User: The target is coatomer subunit epsilon.

Target sequence: MFLYRAYIAQRKYGVVLDDINPGAAPELQAVRMLAKYLSSEDQRYATIAEMEKKMAKSVDINNRTFLLMAASMYLYEQNTDSALRTLHQGECLECMAMSIQIFLKLDRLDLARKELKKMHEQDEDATLTQLSTAWVNLAMGGDKLQDAYYIFQEMADK

Starting minibinder sequence: SEEDFMLDLIFPHYENGSPEKKEIKKLMLKLLKLDANGLGHSPEAKEVMRLLAEGFAELRAKIEAEEAAEAAN

Co-folded model of the target and the binder:
Amino acid sequence: MFLYRAYIAQRKYGVVLDDINPGAAPELQAVRMLAKYLSSEDQRYATIAEMEKKMAKSVDINNRTFLLMAASMYLYEQNTDSALRTLHQGECLECMAMSIQIFLKLDRLDLARKELKKMHEQDEDATLTQLSTAWVNLAMGGDKLQDAYYIFQEMADK
Amino acid sequence: SEEDFMLDLIFPHYENGSPEKKEIKKLMLKLLKLDANGLGHSPEAKEVMRLLAEGFAELRAKIEAEEAAEAAN
Repeated sequence: MFLYRAYIAQRKYGVVLDDINPGAAPELQAVRMLAKYLSSEDQRYATIAEMEKKMAKSVDINNRTFLLMAASMYLYEQNTDSALRTLHQGECLECMAMSIQIFLKLDRLDLARKELKKMHEQDEDATLTQLSTAWVNLAMGGDKLQDAYYIFQEMADK
Repeated sequence: SEEDFMLDLIFPHYENGSPEKKEIKKLMLKLLKLDANGLGHSPEAKEVMRLLAEGFAELRAKIEAEEAAEAAN
């Protein structure tokens, strides 16, 4: 899974499309869908329509990979409302972390802090919870940058 | 770049013009990848955590220096 996310980050969409056939497991199909979306502007409308059909069937609400990739496509379209609604369907830390990043981009630190509290209640010790805490501290600036430093120093000492 | 695209989706809000912030974003993604592969307590993950702490300390020092320079003007 993270291998194909790395290929997308390197713009190696062809590798993803060649290695993942259309009949693969649902998580891999979500990654392939994002690669298809990013590989060609001519196919983006059709790819979003395909994604929305899958979401309407409610088959993938427990598939965090699908939710993250769908939200990513909505963000690329600058449709933050649809991205947030998509992420709200998930109860995973990754969905909460991505929602926090959207709130920070919207300059809604209040909503980002509220979502961060939900992450802490779910799994305080998770790496993603700690990274999200550091990211919110970075956005707050000032003395909070010191708090972010201590987060990583403490994590390294464990 | 697509690395910046993924980082902007997970960790938006920061301009791509700051080398310190870019390095912090890359290190965070590396740590998430290590953690997801069960290597969150590995020596490599601990080194990434140390580099992250150093990155935030450097970023704070740079911001404080810039604020001091602006106050002098």

Model: All structures and binding outcomes here come from computed models of the complex, not from measurements.

User: What does Phe56Met do to the binder?

Model: Phe56, in helix 3, sits against the target's Leu138, Ala148, Tyr149 and Phe152. Predicted binding is about the same with methionine, so the starting sequence remains the working design. Met56 keeps these partners except Leu138, which suggests that a flexible nonpolar chain can stand in for the ring.

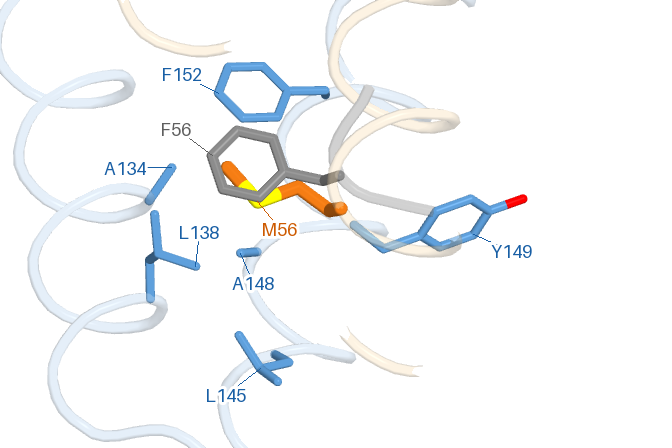
Phe56Met, with the old side chain gray, the new one orange, and target residues including Leu138, Tyr149 and Phe152 blue. Throughout, dashed lines are the polar contacts of just the one model drawn; the text goes by what most predictions agree on, which may be fewer bonds.

User: How about Tyr14Leu?

Model: This loop tyrosine touches target Trp135 and Leu138 and hydrogen-bonds to the backbone of Trp135 and Ala139. Predicted binding hardly changes, and the edit is not kept. Leu14 lies against target Gln101 and Trp135, so the tyrosine's hydrogen bonds appear dispensable.

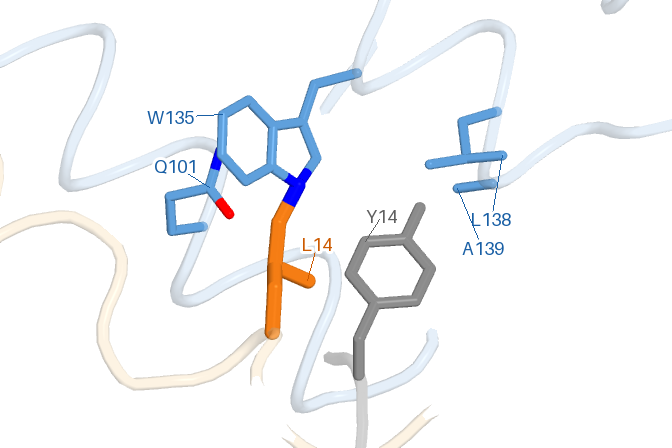
Tyr14Leu beside target Gln101, Trp135, Leu138 and Ala139.

User: And Leu52Trp?

Model: Leu52, in helix 3, rests on target Phe152. With tryptophan, predicted binding is much weaker. The binder can no longer be placed reliably, so its new contacts are unknown. The large indole ring probably does not fit the space that leucine fills.

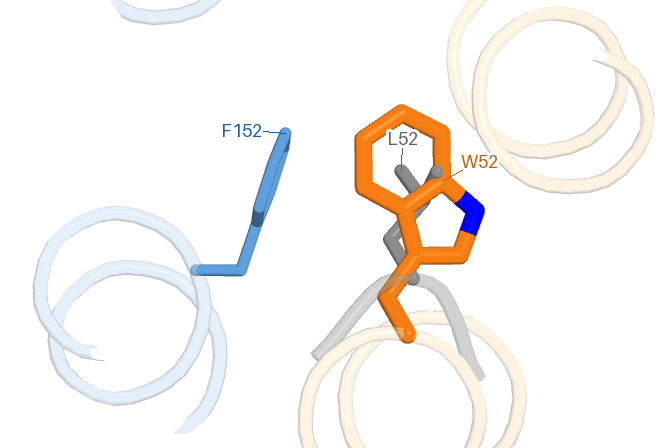
Leu52Trp next to target Phe152.

User: What happens with Leu31Glu + Arg50Asp?

Model: The binder's Leu31, in helix 2, contacts target Thr127, while Arg50, in helix 3, only grazes target Ala156. The pair makes predicted binding far weaker, with no dependable model of the complex. Partly burying a charge in place of leucine could be costly, but neither edit can be blamed separately.

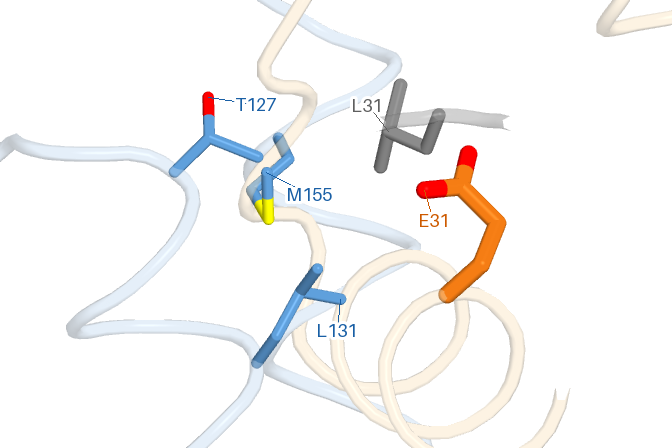
Leu31Glu laid onto the earlier design's pose, near target Thr127, Leu131 and Met155.

User: What about Phe56Trp?

Model: Phe56 occupies the patch formed by target Leu138, Ala148, Tyr149 and Phe152. Predicted binding is weaker with tryptophan. Trp56 keeps those neighbors, adds target Ala134 and hydrogen-bonds to the backbone of Leu145, so its contacts do not explain the decline. The bigger ring may fit only with some strain.

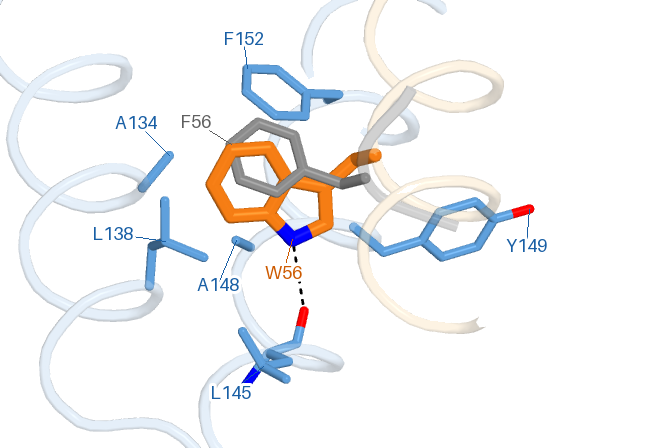
Phe56Trp among target Ala134, Leu138, Leu145, Ala148, Tyr149 and Phe152.

User: How does Met28Pro fare?

Model: Met28 reaches from helix 2 to target Leu131, Trp135 and Phe152. Predicted binding becomes much weaker, and no trustworthy pose emerges. Proline lacks the backbone hydrogen that a helix needs, so it likely distorts helix 2 as well as removing a long hydrophobic side chain.

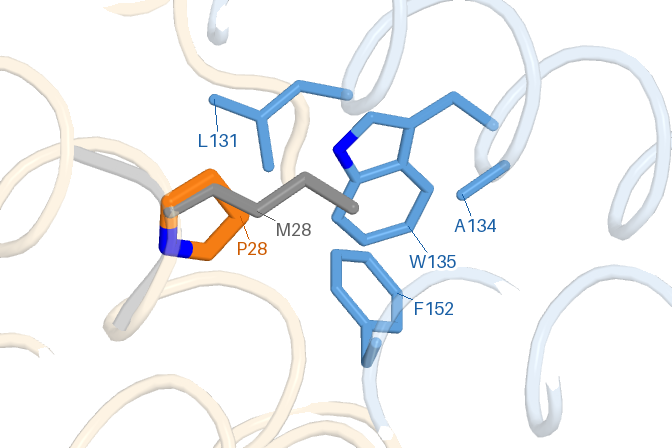
Met28Pro facing target Leu131, Ala134, Trp135 and Phe152.

User: And Met28Phe + Arg60Met?

Model: Met28 touches target Leu131, Trp135 and Phe152. Arg60, in helix 3, lies along target Leu145 and Gln146, hydrogen-bonding to the latter. Predicted binding stays roughly level, so the working design is unchanged. Phe28 adds target Ala134, while Met60 gives up the hydrogen bond and gains target Tyr149. Both sites seem to accept these nonpolar residues, though opposite effects could be cancelling.

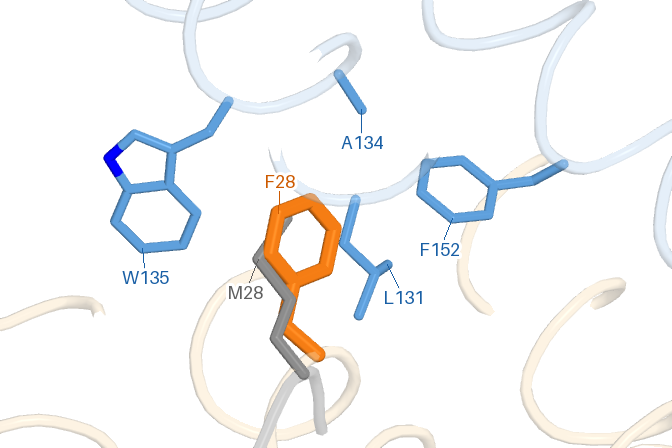
Met28Phe with target Leu131, Ala134, Trp135 and Phe152.

User: What does Met6Leu do?

Model: Met6, in helix 1, has no consistent contact with the target. Predicted binding is stronger, and this becomes the working design. Leu6 has no regular partner either, but binder Met28, Leu31 and Phe56 gain target Ala134, Phe152 and Leu145 respectively, while binder Glu2 and His13 lose contacts. The benefit may be indirect, through how the helices settle against the target.

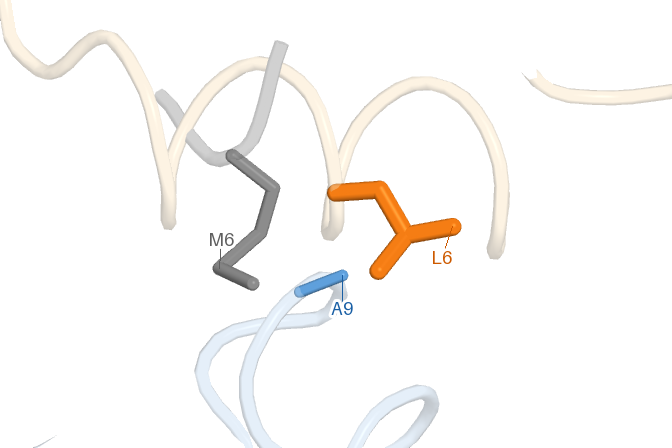
Met6Leu shown with target Ala9.

User: How about Lys25Leu?

Model: Lys25, in helix 2, leans on target Trp135 and Leu138. There is no real change in predicted binding, so lysine stays. Leu25 retains only Leu138, and a few contacts shift elsewhere. The positive charge does not seem essential here.

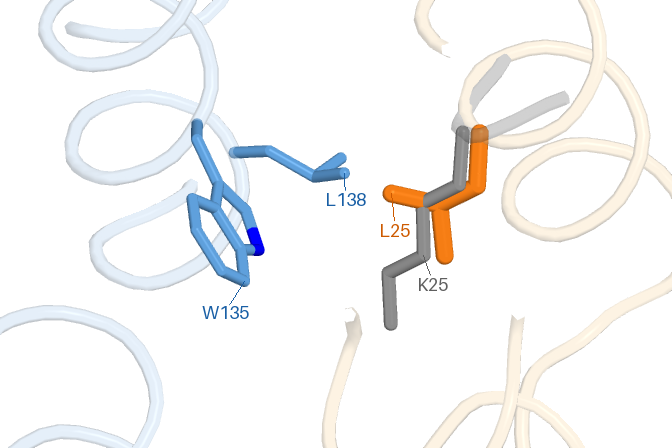
Lys25Leu beside target Trp135 and Leu138.

User: What comes of Ala53Phe + Phe56Tyr?

Model: In helix 3, Ala53 meets target Tyr149 and Gln153, and Phe56 meets target Leu138, Leu145, Ala148, Tyr149 and Phe152. This design has far weaker predicted binding. The binder shifts, Tyr56 loses both leucines, and binder Arg60 loses a salt bridge to target Asp143. Phe53 keeps alanine's partners. Added bulk or a poorly accommodated hydroxyl could be displacing the helix, but the two edits are not separated.

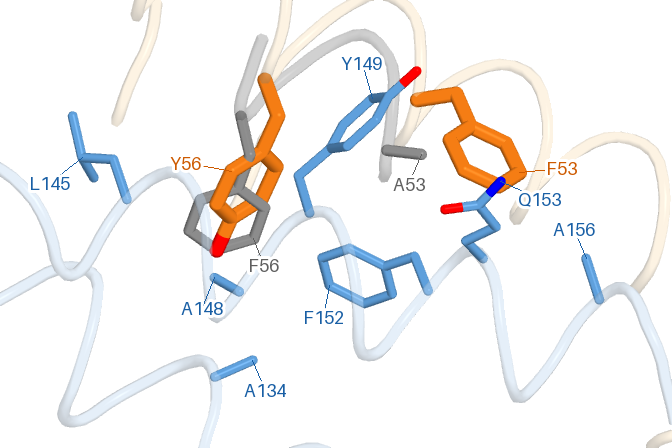
Ala53Phe + Phe56Tyr with target residues including Leu145, Tyr149, Phe152 and Gln153.

User: And Met49Asn?

Model: Met49, in helix 3, covers target Met155 and Ala156. Asparagine gives weaker predicted binding. It touches the same residues, but a short polar amide is probably a poorer match for their nonpolar side chains.

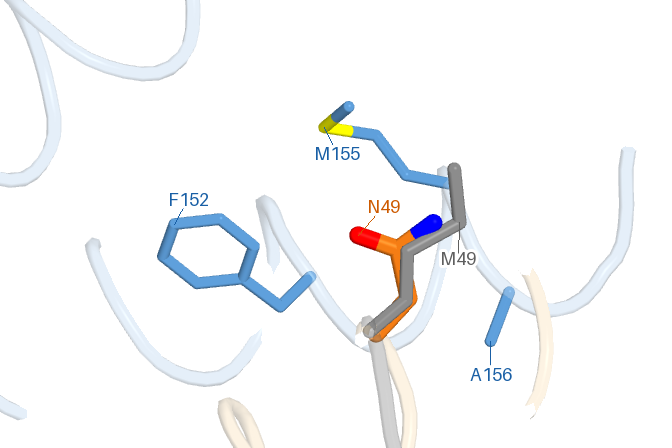
Met49Asn near target Phe152, Met155 and Ala156.

User: What about Leu9Glu?

Model: Leu9, in helix 1, contacts target Met69. Predicted binding comes out stronger, so the edit joins Met6Leu in the working design. Glu9 merely brushes target Ile8, and the contacts do not account for the gain. The site may be exposed enough to suit a charged residue.

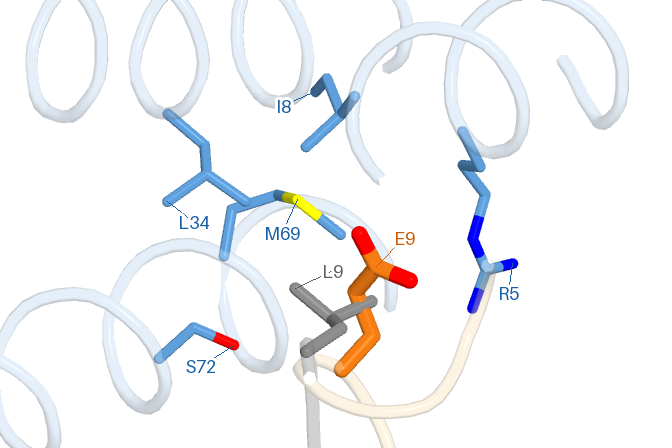
Leu9Glu with target Arg5, Ile8, Leu34, Met69 and Ser72.

User: How does Lys46Asn + Phe56Leu fare?

Model: Lys46, in helix 3, hydrogen-bonds to the backbone of target Lys158, and Phe56 fills its hydrophobic patch. Together the edits leave predicted binding much weaker. Asn46 has no lasting contact, Leu56 loses target Leu138 and Leu145, and the binder moves. Leucine may be too short to span the patch, although the missing hydrogen bond could also matter.

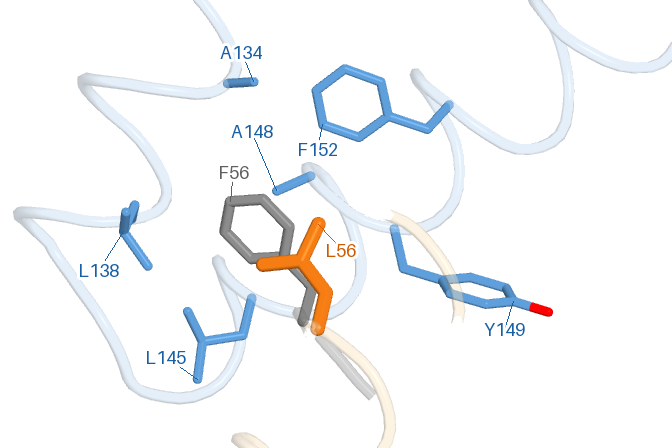
Phe56Leu among target Ala134, Leu138, Leu145, Ala148, Tyr149 and Phe152.

User: And Leu52Met + Phe56Gln?

Model: Both original residues press on target Phe152, and Phe56 also reaches target Leu138, Leu145, Ala148 and Tyr149. Predicted binding is far weaker, and the binder's placement is too uncertain to read contacts from. A polar amide in that hydrophobic patch is a plausible cause, but Leu52Met may contribute.

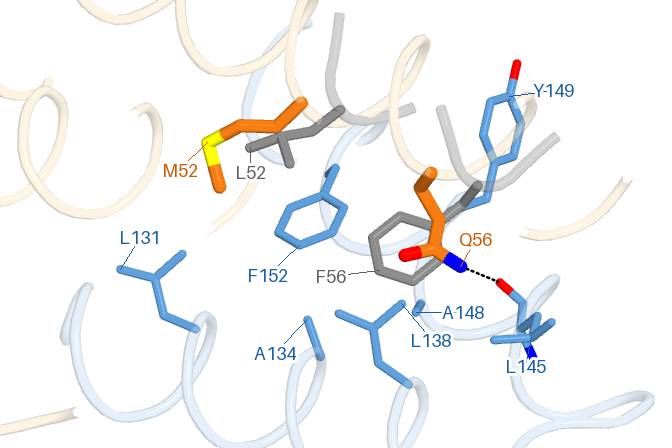
Leu52Met + Phe56Gln with target residues including Leu131, Leu138, Tyr149 and Phe152.

User: What happens with Leu6Phe + Met49Gln?

Model: Leu6 only skims target Arg5, while Met49 lies on target Met155 and Ala156. The result is much weaker predicted binding. Phe6 reaches target Ala97 and Leu128, and Gln49 keeps methionine's partners while adding a hydrogen bond to the Ala156 backbone. These added contacts do not explain the loss. A cost for polarity at position 49 would agree with Met49Asn, though Phe6 may share responsibility.

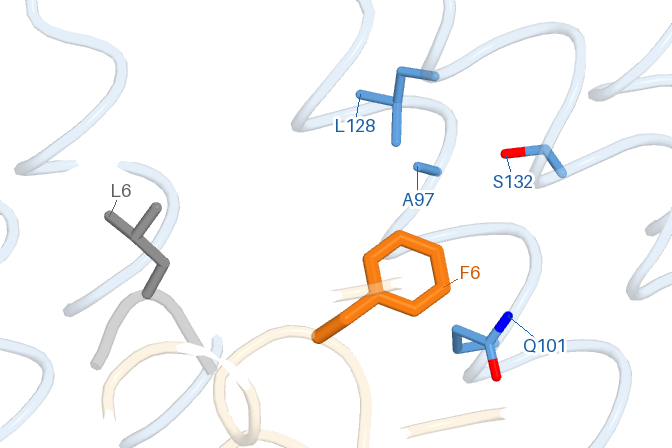
Leu6Phe near target Ala97, Gln101, Leu128 and Ser132, with the old binder laid onto the new pose.

User: What does Met49Tyr do?

Model: Met49 again starts against target Met155 and Ala156. Tyrosine makes predicted binding far weaker. It keeps both and adds target Phe152, but binder Leu31 loses Phe152, and binder Lys25 and Leu29 lose target Trp135. The rigid ring may crowd the site and loosen helix 2.

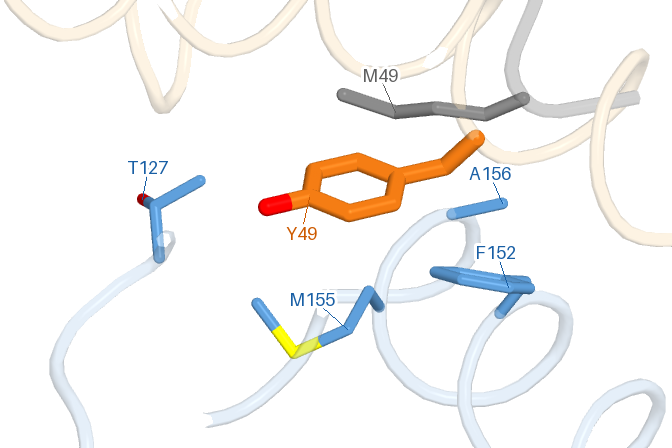
Met49Tyr with target Thr127, Phe152, Met155 and Ala156.

User: How about Glu2Leu + Ile63Val?

Model: Glu2, in helix 1, has no stable target partner, and Ile63, in helix 3, just reaches target Leu145. Predicted binding is stronger, and both edits enter the working design. Leu2 lightly touches target Leu28 and Val31, while Val63 still grazes Leu145. Binder Phe5 trades target Ala9 for Val31 and Met69, and binder Glu9 gains target Leu34. Helix 1 may sit better on this nonpolar surface, though neither edit can be credited alone.

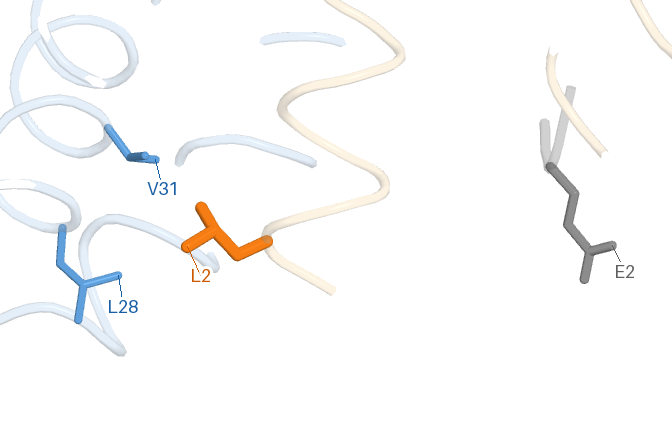
Glu2Leu near target Leu28 and Val31, with the old binder laid onto the new pose.

User: And Ile10Pro + Arg60Lys?

Model: Ile10, in helix 1, nestles among target Leu68, Glu94, Ala97 and Met98. Arg60 forms a salt bridge with target Asp143 and touches Leu145 and Gln146. Predicted binding turns weaker, so the edits are dropped. The pose changes, Pro10 contacts target Tyr76 instead, and binder Phe5 and Glu9 lose their recent gains. Lys60 keeps its packing without the salt bridge. Proline may unseat helix 1, but either edit could contribute.

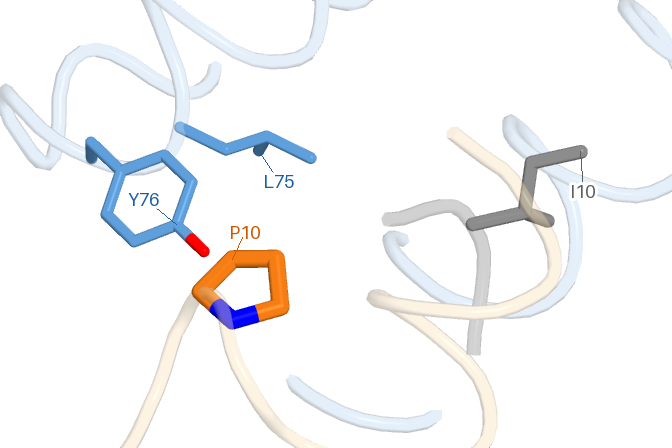
Ile10Pro near target Leu75 and Tyr76, with the old binder laid onto the new pose.

User: Which design is best overall?

Model: It carries Glu2Leu + Met6Leu + Leu9Glu + Ile63Val. Its predicted binding is much stronger than the starting design's, and its interface is modelled with confidence.

Final sequence: SLEDFLLDEIFPHYENGSPEKKEIKKLMLKLLKLDANGLGHSPEAKEVMRLLAEGFAELRAKVEAEEAAEAAN

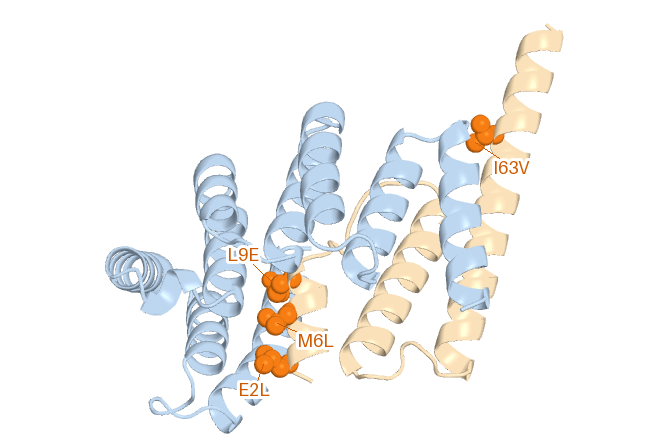
The final complex, with the target pale blue, the binder pale orange and the side chains that differ from the start as orange spheres.

User: What does this target want from a binder?

Model: The predictions favor a closely fitted hydrophobic face on helices 2 and 3. Binder Phe56 spans target Leu138, Leu145, Ala148, Tyr149 and Phe152, with methionine a tolerated substitute. Binder Met28 covers target Leu131, Ala134, Trp135 and Phe152, and phenylalanine appears acceptable there, at least alongside Arg60Met. Position 52 suits leucine against target Phe152, and position 49 suits slim, nonpolar methionine against target Met155 and Ala156.

Around that core, the best model has polar links from binder Asp35 to target Thr127, from Lys46 to the target backbone, and from Arg60 to target Asp143, though their separate value is untested. In helix 1, Phe5 and Ile10 supply nonpolar packing around target Met69 and Leu68. Every predicted gain involves an edit in this helix: leucine at 6, glutamate at 9, which finally hydrogen-bonds to target Ser72, and leucine at 2 together with valine at 63.

The predictions disfavor tryptophan at 52 or 56, asparagine or tyrosine at 49, and proline in the contacting helices. Paired edits also cast doubt on a charge at 31, bulk at 53, and tyrosine, leucine or glutamine at 56. Extra contacts alone do not ensure stronger predicted binding, so the favored approach is to preserve the core's fit and adjust its edges.